Student: The target is a bacterial MaoC-like domain-containing protein: MRVFNSVAEVVGCVGEEIGVSEWLSIDQDRINDFADATGDHQWIHIDPARTESELGMSTIAHGFLTLSLVPMLTSQIQTISSVTRGINYGTNKVRFTNMVPVNSRVRAKTKLIEATPKAGGMQLISEVSIEIEGQERPAMVAETVSIVFE

The starting design is a 94-residue minibinder: GPVDLEDLIEELKELVNEGKEYFDFDDDDDDDDDDDDDDFRLFKRFMKMAEIAAYFIDKIEKIEDPEEKQKRLEGLQALLEAARALLDKLKRRR

This is the structural model for those sequences.
């Protein structure tokens, strides 16, 4: 985990890859919980027997599950000790670039792209990719937008 | 040792002045180029760092708590060091 002591220090790292999270295994229980939370119960996510018999493959995680893991995973990459509050302001773009089979391990990788004063704080834009262990093509690439206040 | 705001203001002035000399390069016409030129992208990043450093000078000047102010001054110093490193990189690519 990388610890910054101020937002000015973070701004000095624009253009840099900041780090990676720990690996997280995506088990069927997590996929099922996400399906229940969102109402997306398509059989390719939640029905292992049917997915195996009809497609010859395991179930796969929802693309939006991989995006939804970003705040937790990126919290393992960096922290800014001077920040008193932060706002998840959204994303600019998100692309789901690979399927994530059940029991795959994933991690986040971040690169700081931009910093801009906004609303009395600092808007930070990061490129976040969700990597799949053993694969070159990531599960997802996104630009996340946050605003932090000191 | 304690970081002094006036020293950092002076460093920012030096960075801006040296950056002006970079602007005076006899480079080929930039009007026709997209932002794909690596040197132009690095220069834009340097200019943004300098702009944000000026923003932090204003914020830090208003901090009353000496310990908090010192922490923020150390962060501003780190930002200016990064801007210096970037400017030096640009000069070496000439």
């Amino acid at each position: 985990m990388r610890v910054f002591n101020s937002v000015a220090e973070v701004v000095g790292c624009v253009g840099e890859e900041i780090g990676v999270s720990e690996w997280l295994s995506i088990d069927q229980d997590r996929i099922n919980d996400f399906a229940d939370a969102t109402g997306d119960h398509q059989w390719i996510h939640i029905d292992p027997a049917r997915t195996e018999s009809e497609l010859g493959m395991s179930t796969i995680a929802h693309g939006f599950l991989t995006l939804s893991l970003v705040p937790m995973l990126t919290s393992q990459i960096q922290t800014i000790s001077s920040v008193t509050r932060g706002i998840n302001y959204g994303t600019n773009k998100v692309r789901f670039t690979n399927m994530v089979p059940v029991n795959s391990r994933v991690r986040a990788k971040t690169k700081l792209i931009e910093a801009t004063p906004k609303a009395g704080g600092m808007q930070l834009i990061s490129e976040v990719s969700i990597e799949i262990e053993g694969q070159e093509r990531p599960a997802m690439v996104a630009e996340t937008v946050s605003i932090v206040f000191e | 040792g304690p970081v002094d705001l006036e020293d950092l203001i002076e460093e920012l002035k030096e960075l801006v002045n040296e950056g002006k000399e970079y602007f005076d390069f006899d480079d080929d016409d930039d009007d026709d180029d997209d932002d794909d030129d690596d040197d132009f992208r690095l220069f834009k990043r340097f200019m943004k760092m300098a702009e944000i450093a000026a923003y932090f000078i204003d914020k830090i000047e208003k901090i009353e708590d000496p310990e908090e102010k010192q922490k923020r001054l150390e962060g501003l110093q780190a930002l200016l060091e990064a801007a210096r490193a970037l400017l030096d990189k640009l000069k070496r690519r000439r």

Where do they meet?

Tutor: Binder helices 2 and 3 cover a largely nonpolar site, including the target's helical Val7, Ala8, Val11 and Gly12, loop residue Val14, and strand residues Ala115, Pro117 and Met122. All structures and outcomes here are computed, not measured. Each step modifies the baseline, the best binder so far.

Student: Does p.Leu79Val weaken predicted binding?

Tutor: Yes, severely. Leu79, on binder helix 3, rests against target Ala8 and Val11. With valine, no reliable binding arrangement emerges, perhaps because it is shorter and less suited to helices.

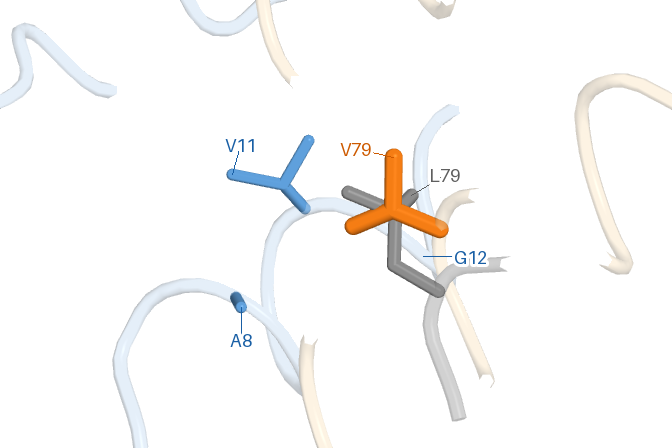
p.Leu79Val, with the old side chain gray, the new one orange, and target Ala8, Val11 and Gly12 blue. Only one of the repeated predictions is pictured each time, with dashes for its possible hydrogen bonds; a bond that most other predictions lack is treated as absent in the text.

Student: Does p.Glu14Lys make this a better binder?

Tutor: No, it's predicted to be about the same, so it isn't kept. Neither residue at this helix 1 position steadily touches the target. New contacts elsewhere, including a hydrogen bond from binder Lys48 to target Thr116, bring no clear benefit.

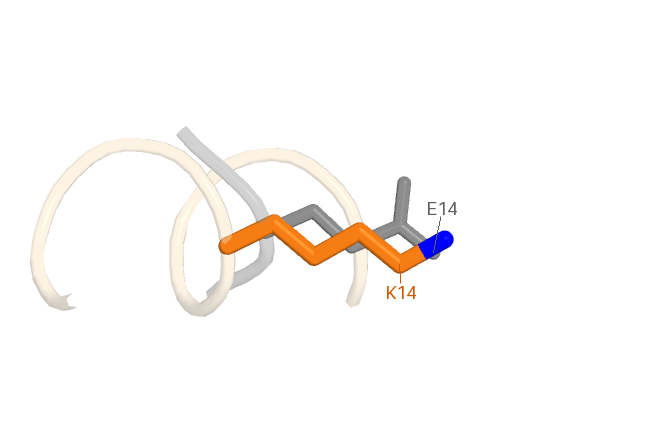
p.Glu14Lys, with no target residue close enough to draw.

Student: With p.Lys48Tyr, p.Tyr55Trp and p.Leu79Asp, does the binder become less sticky?

Tutor: Yes, far less sticky in the prediction, with no dependable placement. Putting aspartate's charge against nonpolar target Ala8 and Val11 is a plausible cause, but the substitutions' effects can't be separated.

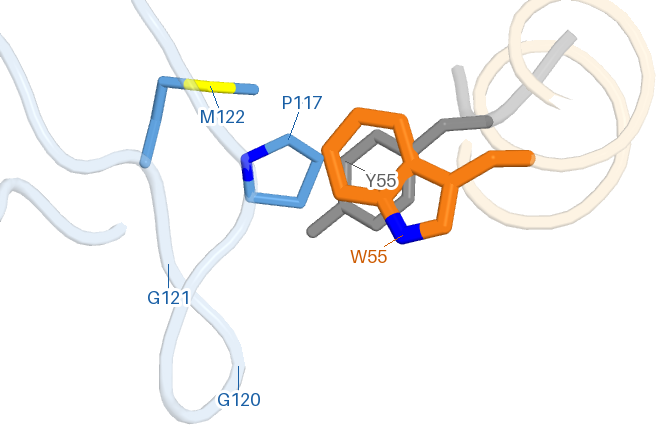
p.Tyr55Trp, overlaid on the earlier pose, near target Pro117 and Met122.

Student: Categorise p.Arg45His with p.Ile52Glu and p.Lys59Ala: affinity-enhancing, affinity-reducing, or affinity-neutral.

Tutor: Strongly affinity-reducing, as modelled, leaving the binder's position uncertain. All lie on helix 2. Ile52 normally meets target Val11 and Ala115, which probably tolerate charge poorly, though the other substitutions may contribute.

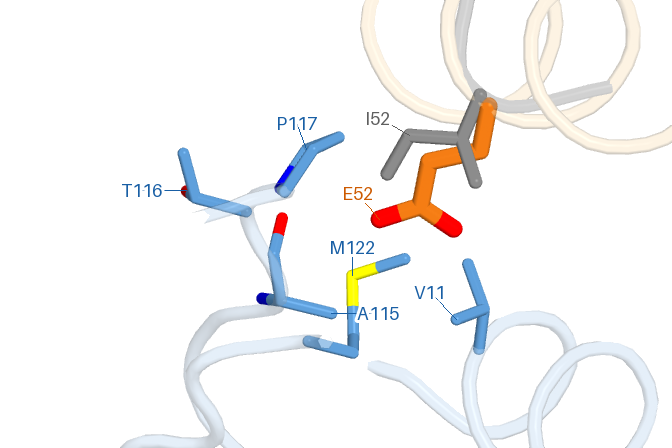
p.Ile52Glu, overlaid on the earlier pose, near target Val11, Ala115 and Pro117.

Student: Does p.Met49Lys improve binding, or is it a liability?

Tutor: It improves predicted binding and enters the baseline. On helix 2, methionine simply lies against target Gly12, whereas lysine hydrogen-bonds to the backbone of Val11, Gly12 and Val14. Its positive tip likely suits carbonyl oxygens left exposed where the target helix ends.

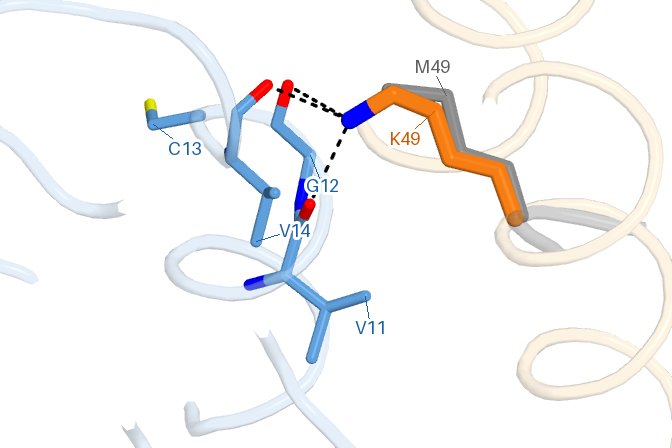
p.Met49Lys beside target Val11, Gly12 and Val14.

Student: Does p.Tyr55Trp weaken predicted binding?

Tutor: Yes, it does. Tyr55, on helix 2, covers target Pro117 and Met122. The larger tryptophan also reaches Gly120 and Gly121, so the contacts don't explain the decline.

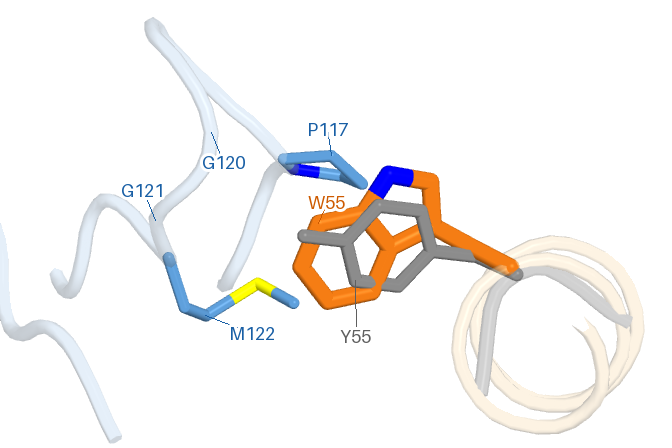
p.Tyr55Trp beside target Pro117, Gly120, Gly121 and Met122.

Student: Do p.Ile52Phe, p.Tyr55Trp and p.Lys71Ala make this a better binder?

Tutor: No, a far worse one is predicted, without a trustworthy docking position. Binder Ile52 fits against target Val11, Ala115 and Pro117, while Lys71 only grazes target Ser6. Enlarging both 52 and 55, a helical turn apart, might crowd the interface.

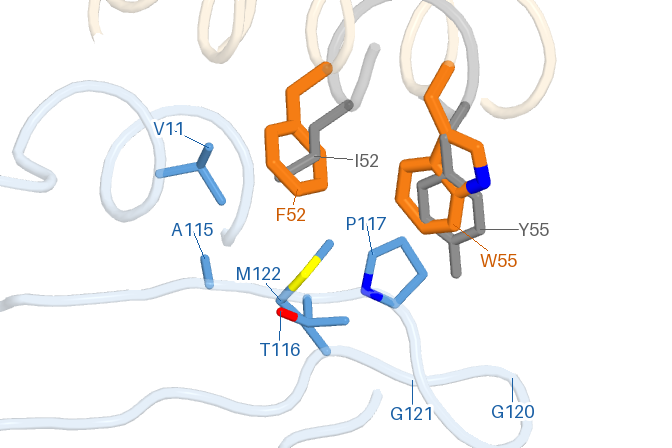
p.Ile52Phe and p.Tyr55Trp near target Val11, Ala115, Pro117 and Met122.

Student: Categorise p.Arg45Ile: affinity-enhancing, affinity-reducing, or affinity-neutral.

Tutor: Affinity-enhancing in the prediction, so it's kept. On helix 2, arginine hardly reaches target Val14, while isoleucine settles against it, plausibly a better hydrophobic match. Binder Lys49 loses its hydrogen bond to target Val11 but nestles against Gly12 and Val14, and binder Ile52 gains target Met122.

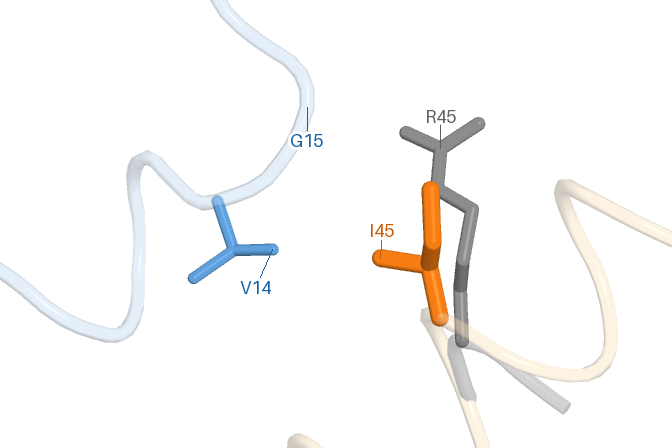
p.Arg45Ile beside target Val14 and Gly15.

Student: Does p.Asp36Glu improve binding, or is it a liability?

Tutor: Neither; it's computed to be roughly neutral, and the baseline stands. This helix 2 position keeps its charge and has no lasting target contact either way.

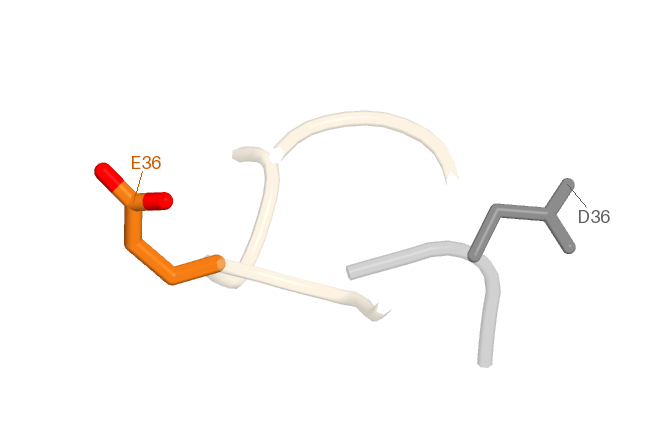
p.Asp36Glu, with the old binder overlaid on the new pose and no target residue nearby.

Student: Does p.Leu79Tyr weaken predicted binding?

Tutor: Yes, greatly, and no convincing complex forms. Tyrosine may be too bulky against target Ala8 and Val11. With valine also faring badly, this spot appears to need leucine's size and shape.

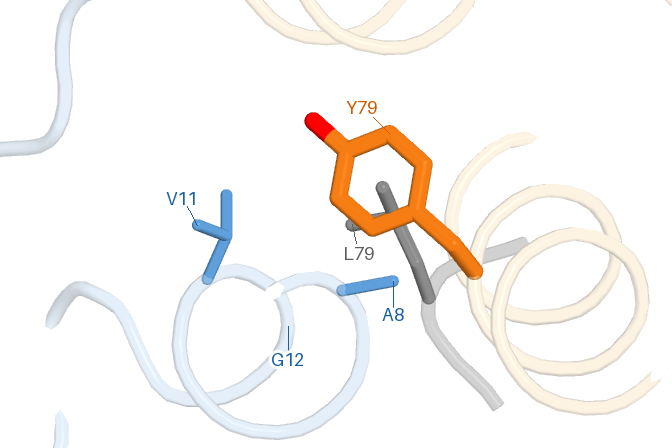
p.Leu79Tyr beside target Ala8, Val11 and Gly12.

Student: Do p.Ala54Glu, p.Tyr55Trp and p.Ala82Ser make this a better binder?

Tutor: Yes, as modelled, and all are kept. Ser82, on helix 3, retains alanine's contact with target Gly12 and adds a hydrogen bond to its backbone. Trp55 adds target Gly120, Glu54 makes no steady contact, and Leu79 loses target Ala8. Since tryptophan alone is unfavorable on an earlier baseline, serine is a tempting explanation, but its effect isn't isolated.

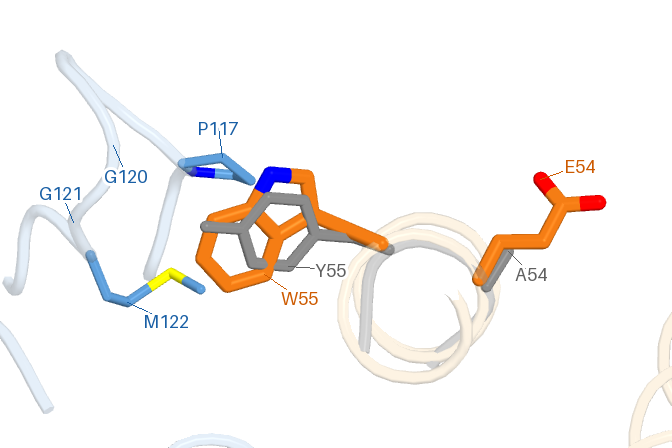
p.Tyr55Trp and p.Ala54Glu, with target Pro117, Gly120 and Met122.

Student: With p.Lys48Ile, does the binder become less sticky?

Tutor: Yes, it's expected to be less sticky. Lys48, on helix 2, brushes target Ala115 and Thr116; isoleucine brushes only Ala115. Lysine's reach and polarity may suit Thr116, though such faint contacts explain little.

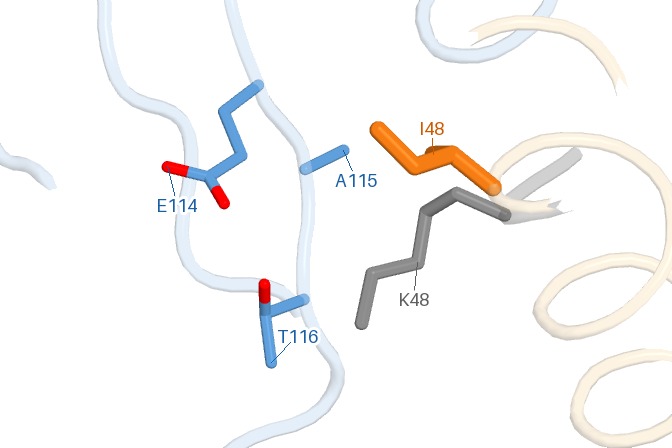
p.Lys48Ile beside target Glu114, Ala115 and Thr116.

Student: Categorise p.Lys49Ile: affinity-enhancing, affinity-reducing, or affinity-neutral.

Tutor: Sharply affinity-reducing, by prediction. Isoleucine's side chain cannot hydrogen-bond to target Gly12 and Val14, and merely skims Val11. Binder Ser82 also loses its bond to Gly12. These polar anchors apparently outweigh gains elsewhere, such as a bond from binder Lys48 to target Thr116.

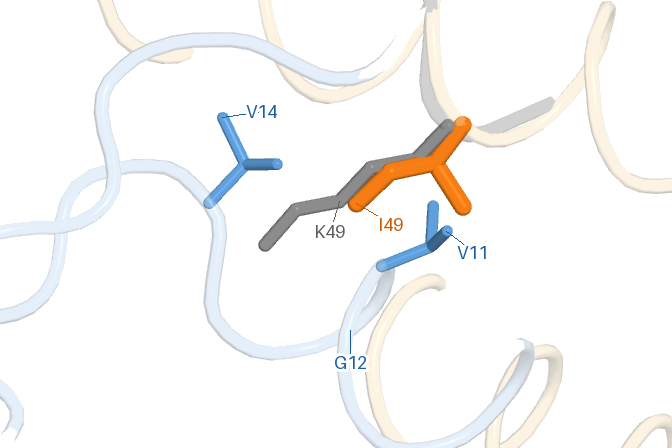
p.Lys49Ile beside target Val11, Gly12 and Val14.

Student: Does combining p.Phe23Gly, p.Asp28Pro, p.Asp58Pro and p.Glu81Asn improve binding, or is it a liability?

Tutor: It improves predicted binding and becomes the baseline. The positions lie in helix 1, a loop, helix 2 and helix 3, respectively, and none steadily touches the target before or after. Binder Leu79 regains target Ala8, possibly through a shift in the fold, but the cause remains unclear.

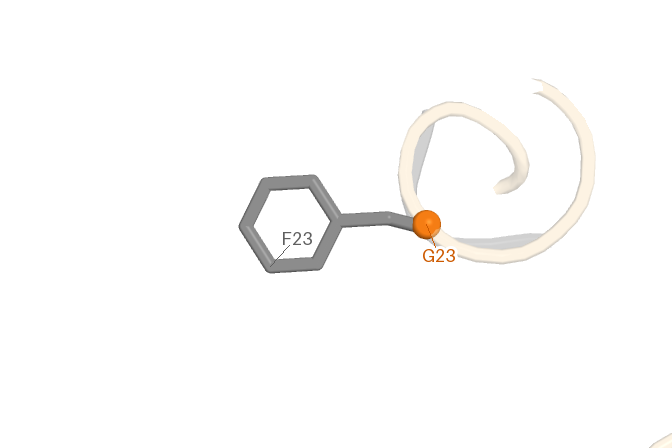
p.Phe23Gly, with no target residue close enough to draw.

Student: Do p.Lys48Leu, p.Ile52Val, p.Lys71Pro and p.Leu76Ala together weaken predicted binding?

Tutor: Yes, they do. The smaller Val52 keeps target Val11 and Met122 but loses Ala115 and Pro117. Position 48 trades target Thr116 for Glu114 and Ala115, positions 71 and 76 stay marginal, and Ile45 recovers a lapsed contact with target Val14. Thinner packing at 52 or proline disturbing helix 3 could be responsible.

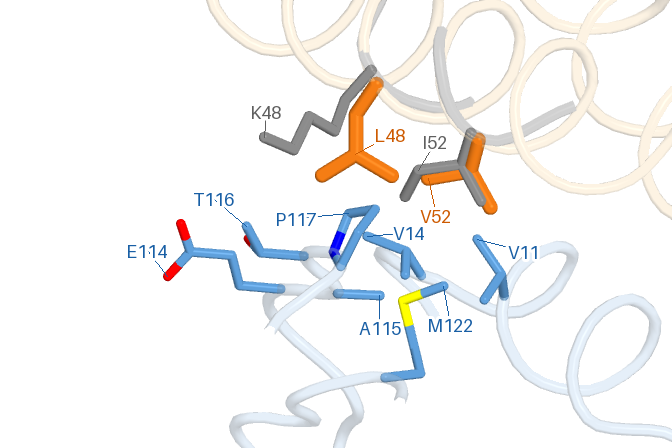
p.Ile52Val and p.Lys48Leu near target Val11, Glu114, Ala115, Thr116 and Pro117.

Student: Does p.Trp55Arg make this a better binder?

Tutor: No, a worse one, as computed. Arginine keeps target Pro117 but loses Gly120 and Met122, suggesting that this patch prefers a broad ring to a flexible, charged chain.

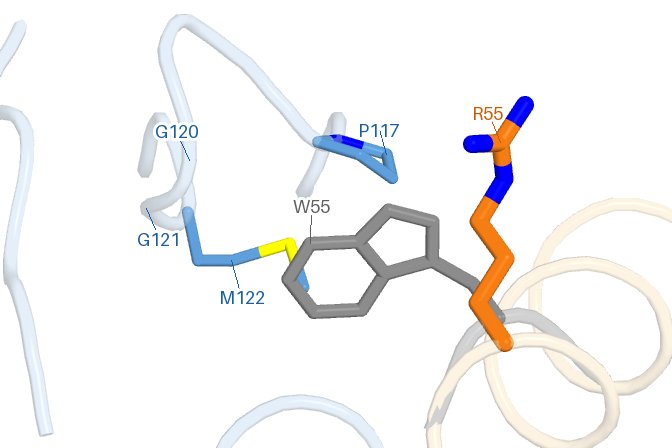
p.Trp55Arg beside target Pro117, Gly120 and Met122.

Student: With p.Phe56Met, does the binder become less sticky?

Tutor: Yes, less sticky in the prediction. Phe56, on helix 2, spans target Val7, Ala8 and Met122. Methionine loses Met122, so the ring probably bridges the target's helix and strand better.

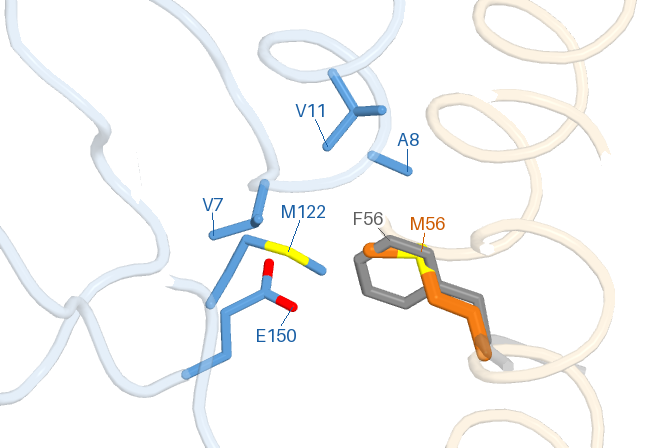
p.Phe56Met beside target Val7, Ala8 and Met122.

Student: Which design is best overall?

Tutor: The one carrying p.Phe23Gly, p.Asp28Pro, p.Arg45Ile, p.Met49Lys, p.Ala54Glu, p.Tyr55Trp, p.Asp58Pro, p.Glu81Asn and p.Ala82Ser. Its interface is confidently modelled, and its predicted binding is far better than the starting design's.

Its sequence is: GPVDLEDLIEELKELVNEGKEYGDFDDPDDDDDDDDDDDFRLFKIFMKKAEIAEWFIPKIEKIEDPEEKQKRLEGLQALLNSARALLDKLKRRR

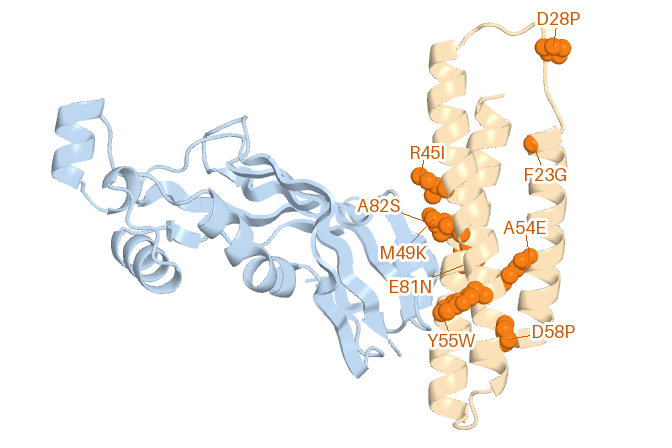
The final complex, with the target pale blue, the binder pale orange, and side chains that differ from the start as orange spheres.

Student: What does this target want from a binder?

Tutor: The predictions favor a closely fitted nonpolar center: binder Leu79 against target Ala8 and Val11, Ile52 against target Val11, Ala115, Pro117 and Met122, and Phe56 against target Val7, Ala8 and Met122. Binder position 55 suits an aromatic ring over target Pro117, though tryptophan advances only alongside other substitutions. At 45, isoleucine is preferred to arginine near target Val14.

They also favor hydrogen-bond donors facing the target backbone: binder Lys49 at Gly12 and Val14, and possibly binder Ser82 at Gly12. Binder Arg72 keeps a salt bridge to target Glu150, though no step tests it, and Lys48 is best retained beside target Thr116.

They disfavor resizing Leu79, making 49 nonpolar, removing the rings at 55 or 56 and, less certainly, resizing Ile52 or placing acids at 52 or 79.